One histidine marks this site: the residue on which the phosphocarrier protein HPr carries its phosphoryl group. Our target is HPr from Actinomycetota, and our binder is a 94-residue minibinder. Every structure here is computed rather than measured, as is every verdict on whether an edit strengthens binding, weakens it or leaves it alone.

Here is the target: MASTTVTVGSTVGLHARPATVIAEAAAAYDDEILISLVDGDEDDEPADATSSLMIMALGAEHGDSVTVSSDDADAVAAIAALVEKNLDEE

And here is the starting binder: SRRFRRVLKAFDELLDEAVERVVEEGEEFPMERLLARNRPYLESLSKEQLRALLKDGSDGLSARIEAASEEHREALRRDKAAMVSYLEGLIAAR

Modelled complex:
């Protein structure tokens, strides 16, 4: 199990466009990829990175910390890099 | 639950994106396609949670259709109908 903690770079937070970009990228990997909000509520479950709805439901805003985890370390690195980017630049 | 209320809020947020994709980009069925991409999560929801998504999505798109210019309303109605059919199919499978 690989994991890393990164800061959300999108200025609008992990909302519709950034969440869709991440979900599309995550679909290229065979292993499950999970994203969880650091210091989330007690009943918050990690989001499946292939699901834009689950990513958005995290409530992660710009500057929040999230942990990306998977058995595939390359997937963790790729998805964490997308979370750190400001994906709102279009 | 609190998590599901966030899902409903996210779903409402995606309605604006879907309207934009129809209006600005001419995309067919953006809401249906979005739901299909999220099917594993949607499969985990109860019948009552799926009904809540259906109600919110239907009401939300109806409001946006009424606000839209006439030239785009038919395409938005088709996307709404496809979304409704998709969610009703998931509910029926329960």
């Amino acid at each position: 199990m690989a994991s890393t903690t990164v800061t959300v770079g999108s200025t609008v937070g992990l909302h519709a466009r950034p969440a869709t970009v991440i979900a599309e990228a995550a679909a290229a990997y065979d292993d499950e990829i999970l994203i969880s909000l650091v210091d989330g509520d007690e009943d918050d479950e990690p989001a499946d990175a292939t699901s834009s709805l689950m990513i958005m439901a995290l409530g992660a805003e710009h500057g929040d910390s999230v942990t990306v985890s998977s058995d595939d370390a390359d997937a963790v690195a790729a998805i964490a890099a997308l979370v750190e980017k400001n994906l709102d630049e279009e | 639950s609190r998590r599901f209320r966030r899902v409903l809020k996210a779903f409402d947020e995606l309605l604006d994106e879907a309207v934009e994709r129809v209006v600005e980009e001419g995309e067919e069925f953006p809401m249906e396609r979005l739901l299909a991409r999220n099917r594993p999560y949607l499969e985990s929801l109860s019948k009552e949670q799926l009904r809540a998504l259906l109600k919110d999505g239907s009401d939300g798109l109806s409001a946006r259709i009424e606000a839209a210019s006439e030239e785009h309303r038919e395409a938005l109605r088709r996307d709404k109908a496809a979304m409704v059919s998709y969610l009703e199919g998931l509910i029926a499978a329960r």

The binder's first helix runs past target His15, Leu53 and Met56 and reaches an acidic loop. Its second helix meets target Glu24 and the stretch from Ser51 to Met54. Each variant is made from the best design so far, the template, and compared with it.

We begin in the first helix with F11I, and predicted affinity is about the same. Binder Phe11 rests against target Leu53, whereas isoleucine finds no lasting partner. Binder Tyr41 picks up Leu53 instead, which may compensate. The template keeps its phenylalanine.

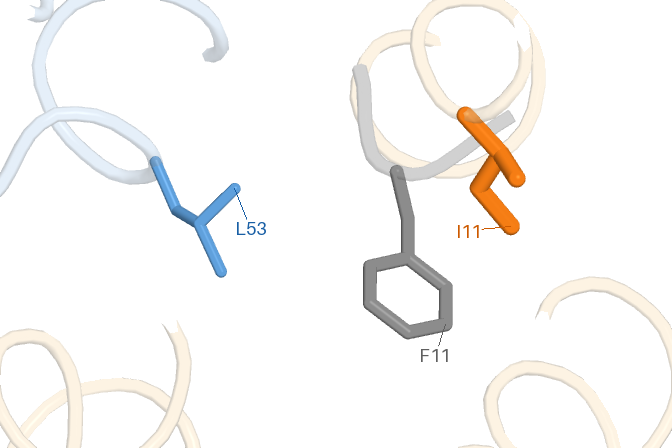
F11I beside target Leu53, with the old side chain gray, the new one orange and target residues blue, as in every close-up. Only one of the repeated predictions is pictured each time, with dashes for its possible hydrogen bonds; only those that persist from model to model count as bonds in the text.

Further along that helix, E20R gives higher predicted affinity. Binder Glu20 has no stable contact, and the arginine lies near target Arg17, a pairing of like charges that hardly explains a gain. Binder Leu34 now settles against target Thr20, so the benefit may be indirect. This variant becomes the template.

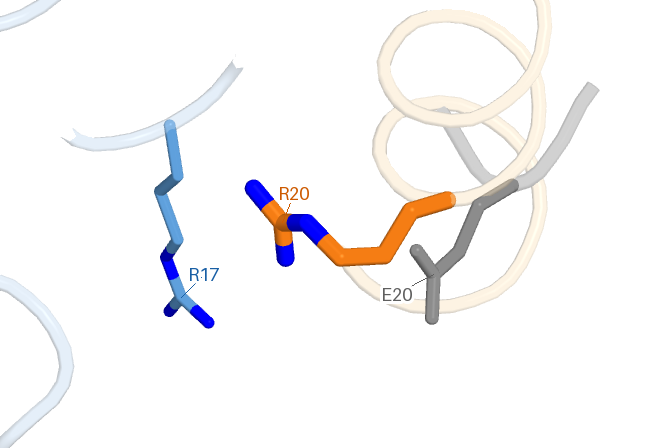
E20R near target Arg17.

With A10K, in the first helix, predicted affinity is far lower. Lysine lies against target Met56, as alanine does, but binder Glu13 loses its hold on that methionine. Despite new contacts with target Pro46 and Leu53, the long side chain probably crowds this spot. We keep alanine.

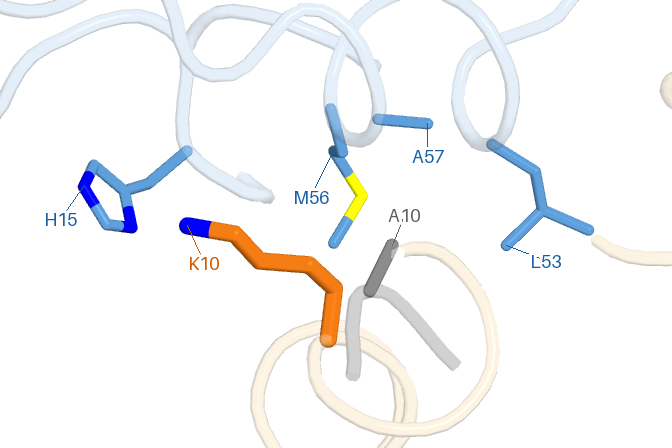
A10K among target His15, Leu53, Met56 and Ala57.

Near the binder's amino terminus, R3Q is superior by the score. Both side chains touch target Glu45 and hydrogen-bond to its backbone, and glutamine also fits against target Asp44. You might expect an acidic loop to prefer arginine, but this arginine forms no salt bridge, and the shorter amide may simply fit better. R3Q joins E20R in the template.

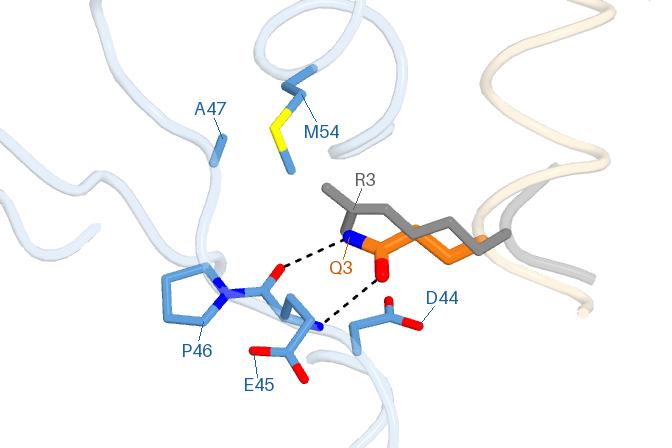
R3Q along target Asp44, Glu45 and Pro46.

The variant A10E is far inferior by the score. Glutamate keeps alanine's contact with target Met56 and adds a hydrogen bond to target His15. Meanwhile, binder Glu13 comes off Met56, and binder Leu14 comes off target Leu53. The new bond apparently cannot pay for the disturbed packing around it, and the template stands.

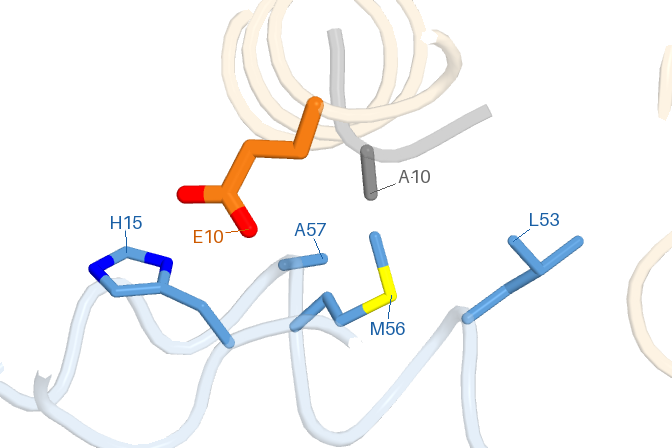
A10E with target His15, Leu53, Met56 and Ala57.

One helical turn onward, E13A makes predicted affinity much lower. Binder Glu13 hydrogen-bonds to target His15 while lying against target Met56. Alanine cannot make that side-chain bond and only grazes the methionine. Both losses plausibly matter, and the edit is dropped.

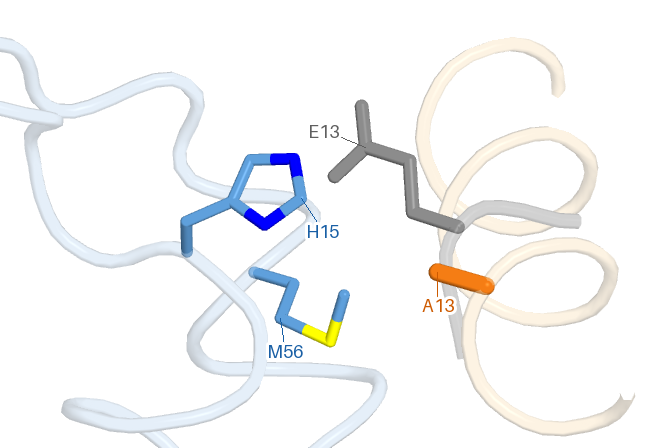
E13A facing target His15 and Met56.

At the same position, E13T is inferior by the score. Threonine touches target His15, but glutamate's hydrogen bond and its contact with target Met56 are gone, although binder Leu14 now meets that methionine. Being next to the histidine seems a poor substitute for bonding to it, and glutamate stays.

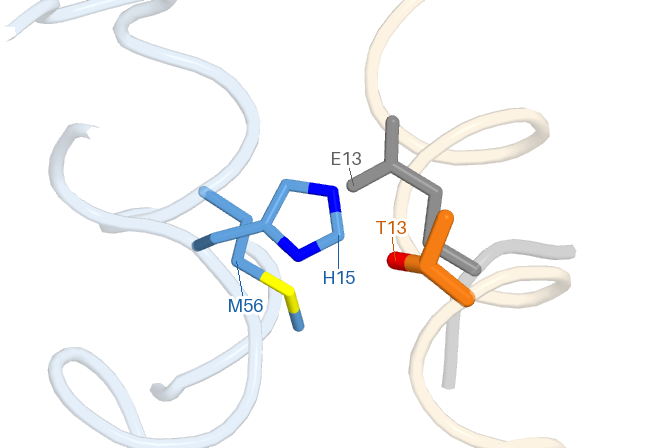
E13T beside target His15 and Met56.

Over on the second helix we have R37Q, and predicted affinity is higher. Binder Arg37 forms a salt bridge with target Glu24. Glutamine gives that up, hydrogen-bonds to the backbone of target Thr20 and to target Ser52, and nestles against target Ala23. An amide can both donate and accept hydrogen bonds, which probably suits this spot between target helices. The template now carries E20R/R3Q/R37Q.

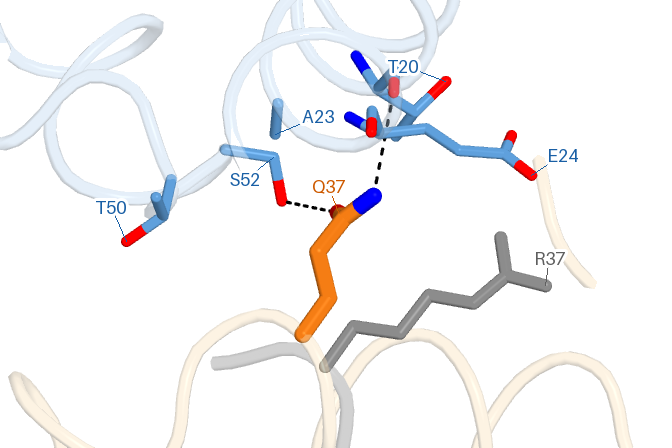
R37Q amid target Thr20, Ala23, Glu24 and Ser52.

Back on the first helix, E13S has lower predicted affinity. Serine merely brushes target Ala16 and Met56, and the bond to target His15 is missing. Like alanine and threonine, it seems too short to do glutamate's job, though the contacts leave unclear why alanine suffers most. The template is unchanged.

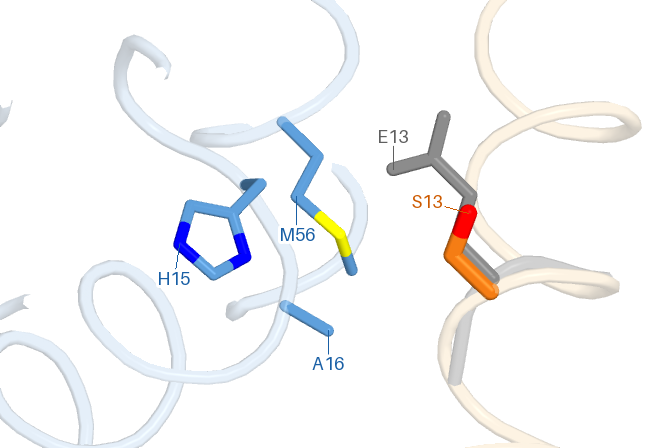
E13S with target His15, Ala16 and Met56.

L34G, in the second helix, comes out inferior by the score. Binder Leu34 leans on target Thr20, and glycine has no side chain to put there. The hydrogen bond from binder Arg21 to that threonine disappears too. Glycine may also loosen the helix itself. We retain leucine.

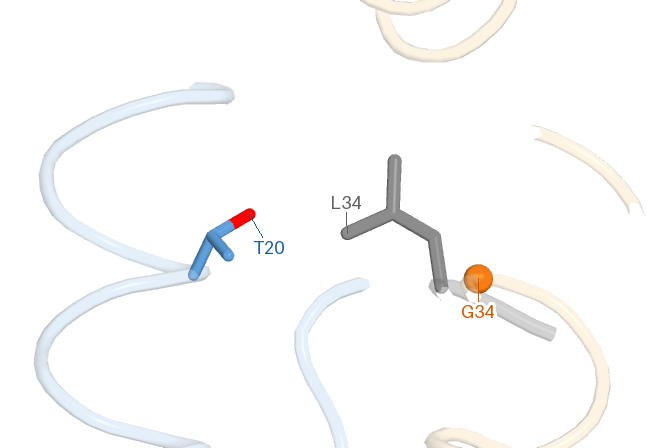
L34G opposite target Thr20.

For Y41R, further along the second helix, predicted affinity is far lower. Arginine touches target Met54, as tyrosine does, but the first helix loses ground. Binder Gln3 lets go of target Asp44 and the Glu45 backbone, and binder Arg6 loses its bond to the backbone of target Ala57. Perhaps the aromatic ring seats the binder in a way that a flexible, charged chain cannot. Tyrosine remains.

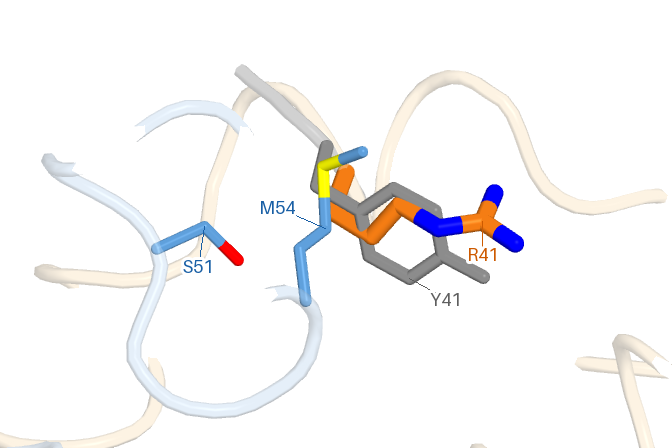
Y41R next to target Ser51 and Met54.

Now take A10L, which is inferior by the score, and by a wide margin. Leucine still touches target Met56, but binder Glu13 again loses that contact, and binder Gln3 slips from target Asp44 and the Glu45 backbone. Positive, negative and hydrophobic replacements all do badly here, which points to size as the problem. The template keeps alanine.

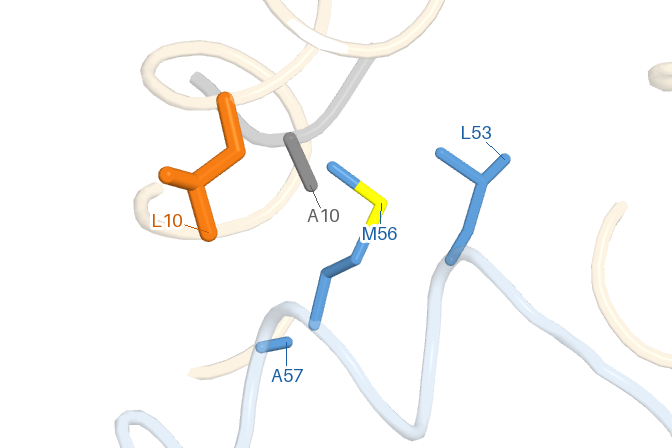
A10L among target Leu53, Met56 and Ala57.

E17Q, in the first helix, leaves predicted affinity essentially unchanged. Binder Glu17 only skims target Ala16, Arg17 and Thr20, whereas glutamine sits against Ala16 and hydrogen-bonds to Thr20. However, binder Arg21 and Leu34 lose that threonine, while binder Arg20 moves away from target Arg17. It looks like an even trade, and the edit is not carried forward.

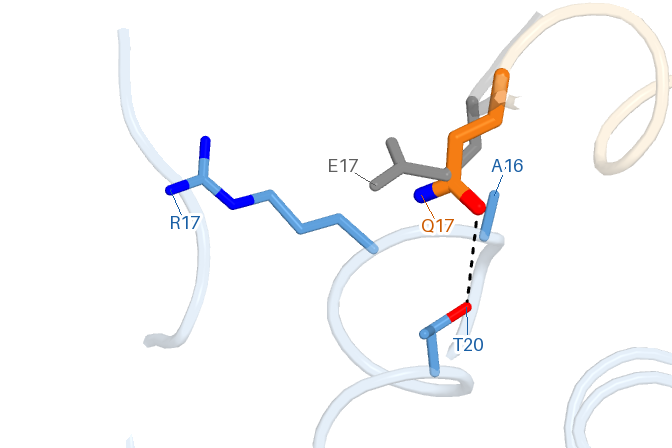
E17Q facing target Ala16, Arg17 and Thr20.

Earlier in that helix, V7I ties with the template by the score. Valine scarcely reaches target Leu53 and Ala57, and isoleucine, with its extra carbon, meets both. The contacts do not tell us why fuller packing earns nothing. Valine stays.

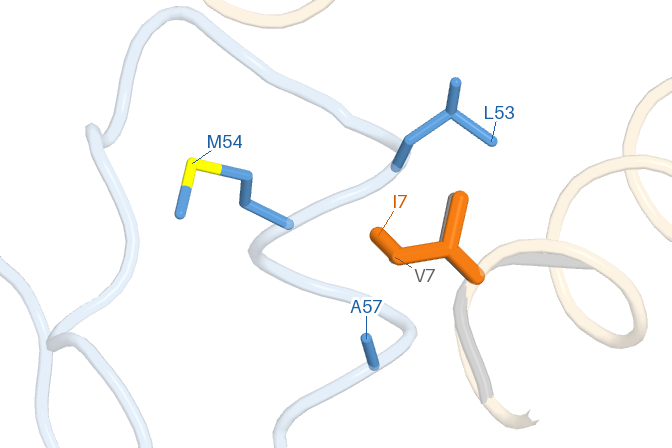
V7I near target Leu53, Met54 and Ala57.

With R5Q, also in the first helix, predicted affinity holds level. Neither arginine nor glutamine makes a persistent contact with the target, so this charge seems to matter little to the interface. We keep the template.

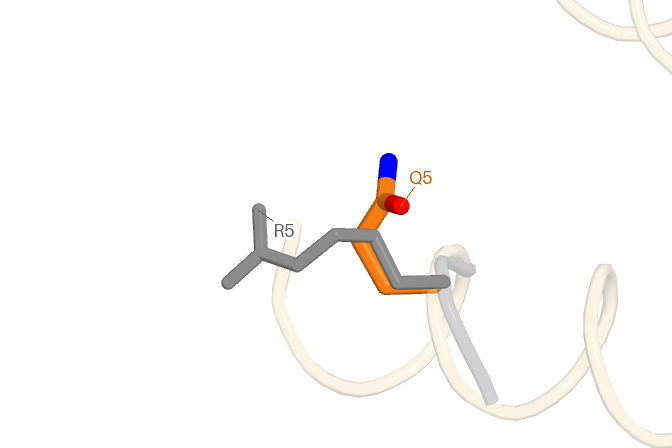
R5Q, with no target residue close enough to draw.

The variant F11N is comparable by the score. Asparagine has only a glancing contact with target Leu53, where phenylalanine sits against it. Binder Arg21 also loses target Thr20, and binder Gln37 loses target Ala23 and Ser52. Why those losses cost so little is unexplained, but the result agrees with isoleucine in suggesting a tolerant position. The edit is not adopted.

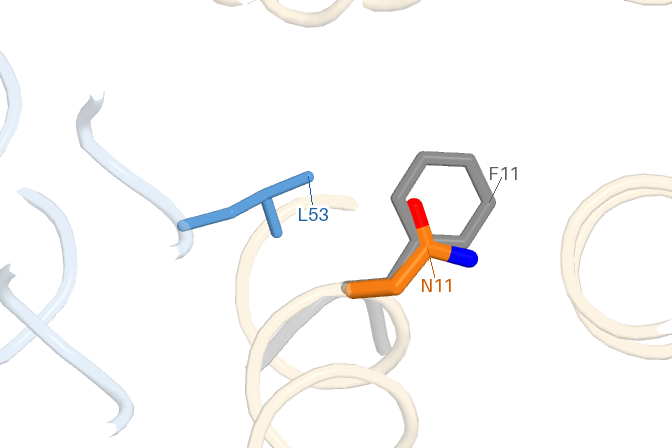
F11N beside target Leu53.

The best design overall is therefore R3Q/E20R/R37Q, with far higher predicted affinity than the start and a confidently modelled interface.

Here is its sequence: SRQFRRVLKAFDELLDEAVRRVVEEGEEFPMERLLAQNRPYLESLSKEQLRALLKDGSDGLSARIEAASEEHREALRRDKAAMVSYLEGLIAAR

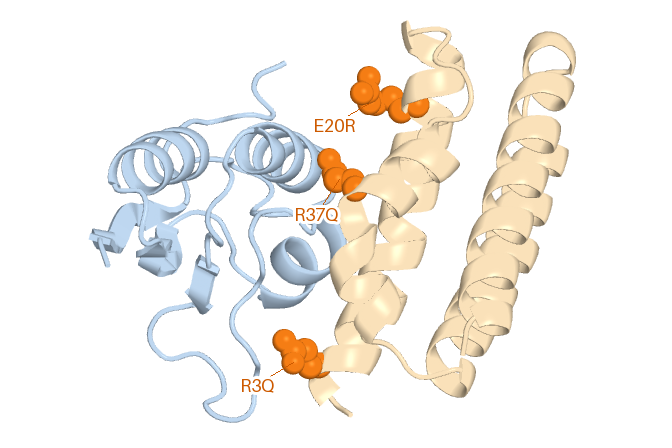
The whole final complex, with the target pale blue, the binder pale orange and the side chains that differ from the start as orange spheres.

So what does this target want from a binder? Around target His15 and Met56, the predictions favor a small residue, alanine, at binder position 10, and a glutamate at 13 that reaches both. On the second helix they favor leucine at 34 against target Thr20 and tyrosine at 41 against target Met54. They prefer glutamine to arginine at binder positions 3 and 37, where it hydrogen-bonds to the target's backbone, and arginine to glutamate at 20, for less obvious reasons.

The modelled interface also includes binder Arg2 and Arg6 in salt bridges with the acidic loop, Leu14 on target Leu53 and Met56, and Asn38 bonded to target Ser51 and Ser52, though no variant tests these. Binder positions 5, 7, 11 and 17 accept the edits tried without benefit. What the predictions disfavor is bulk at 10, a shortened side chain at 13, glycine at 34 and arginine in place of the ring at 41.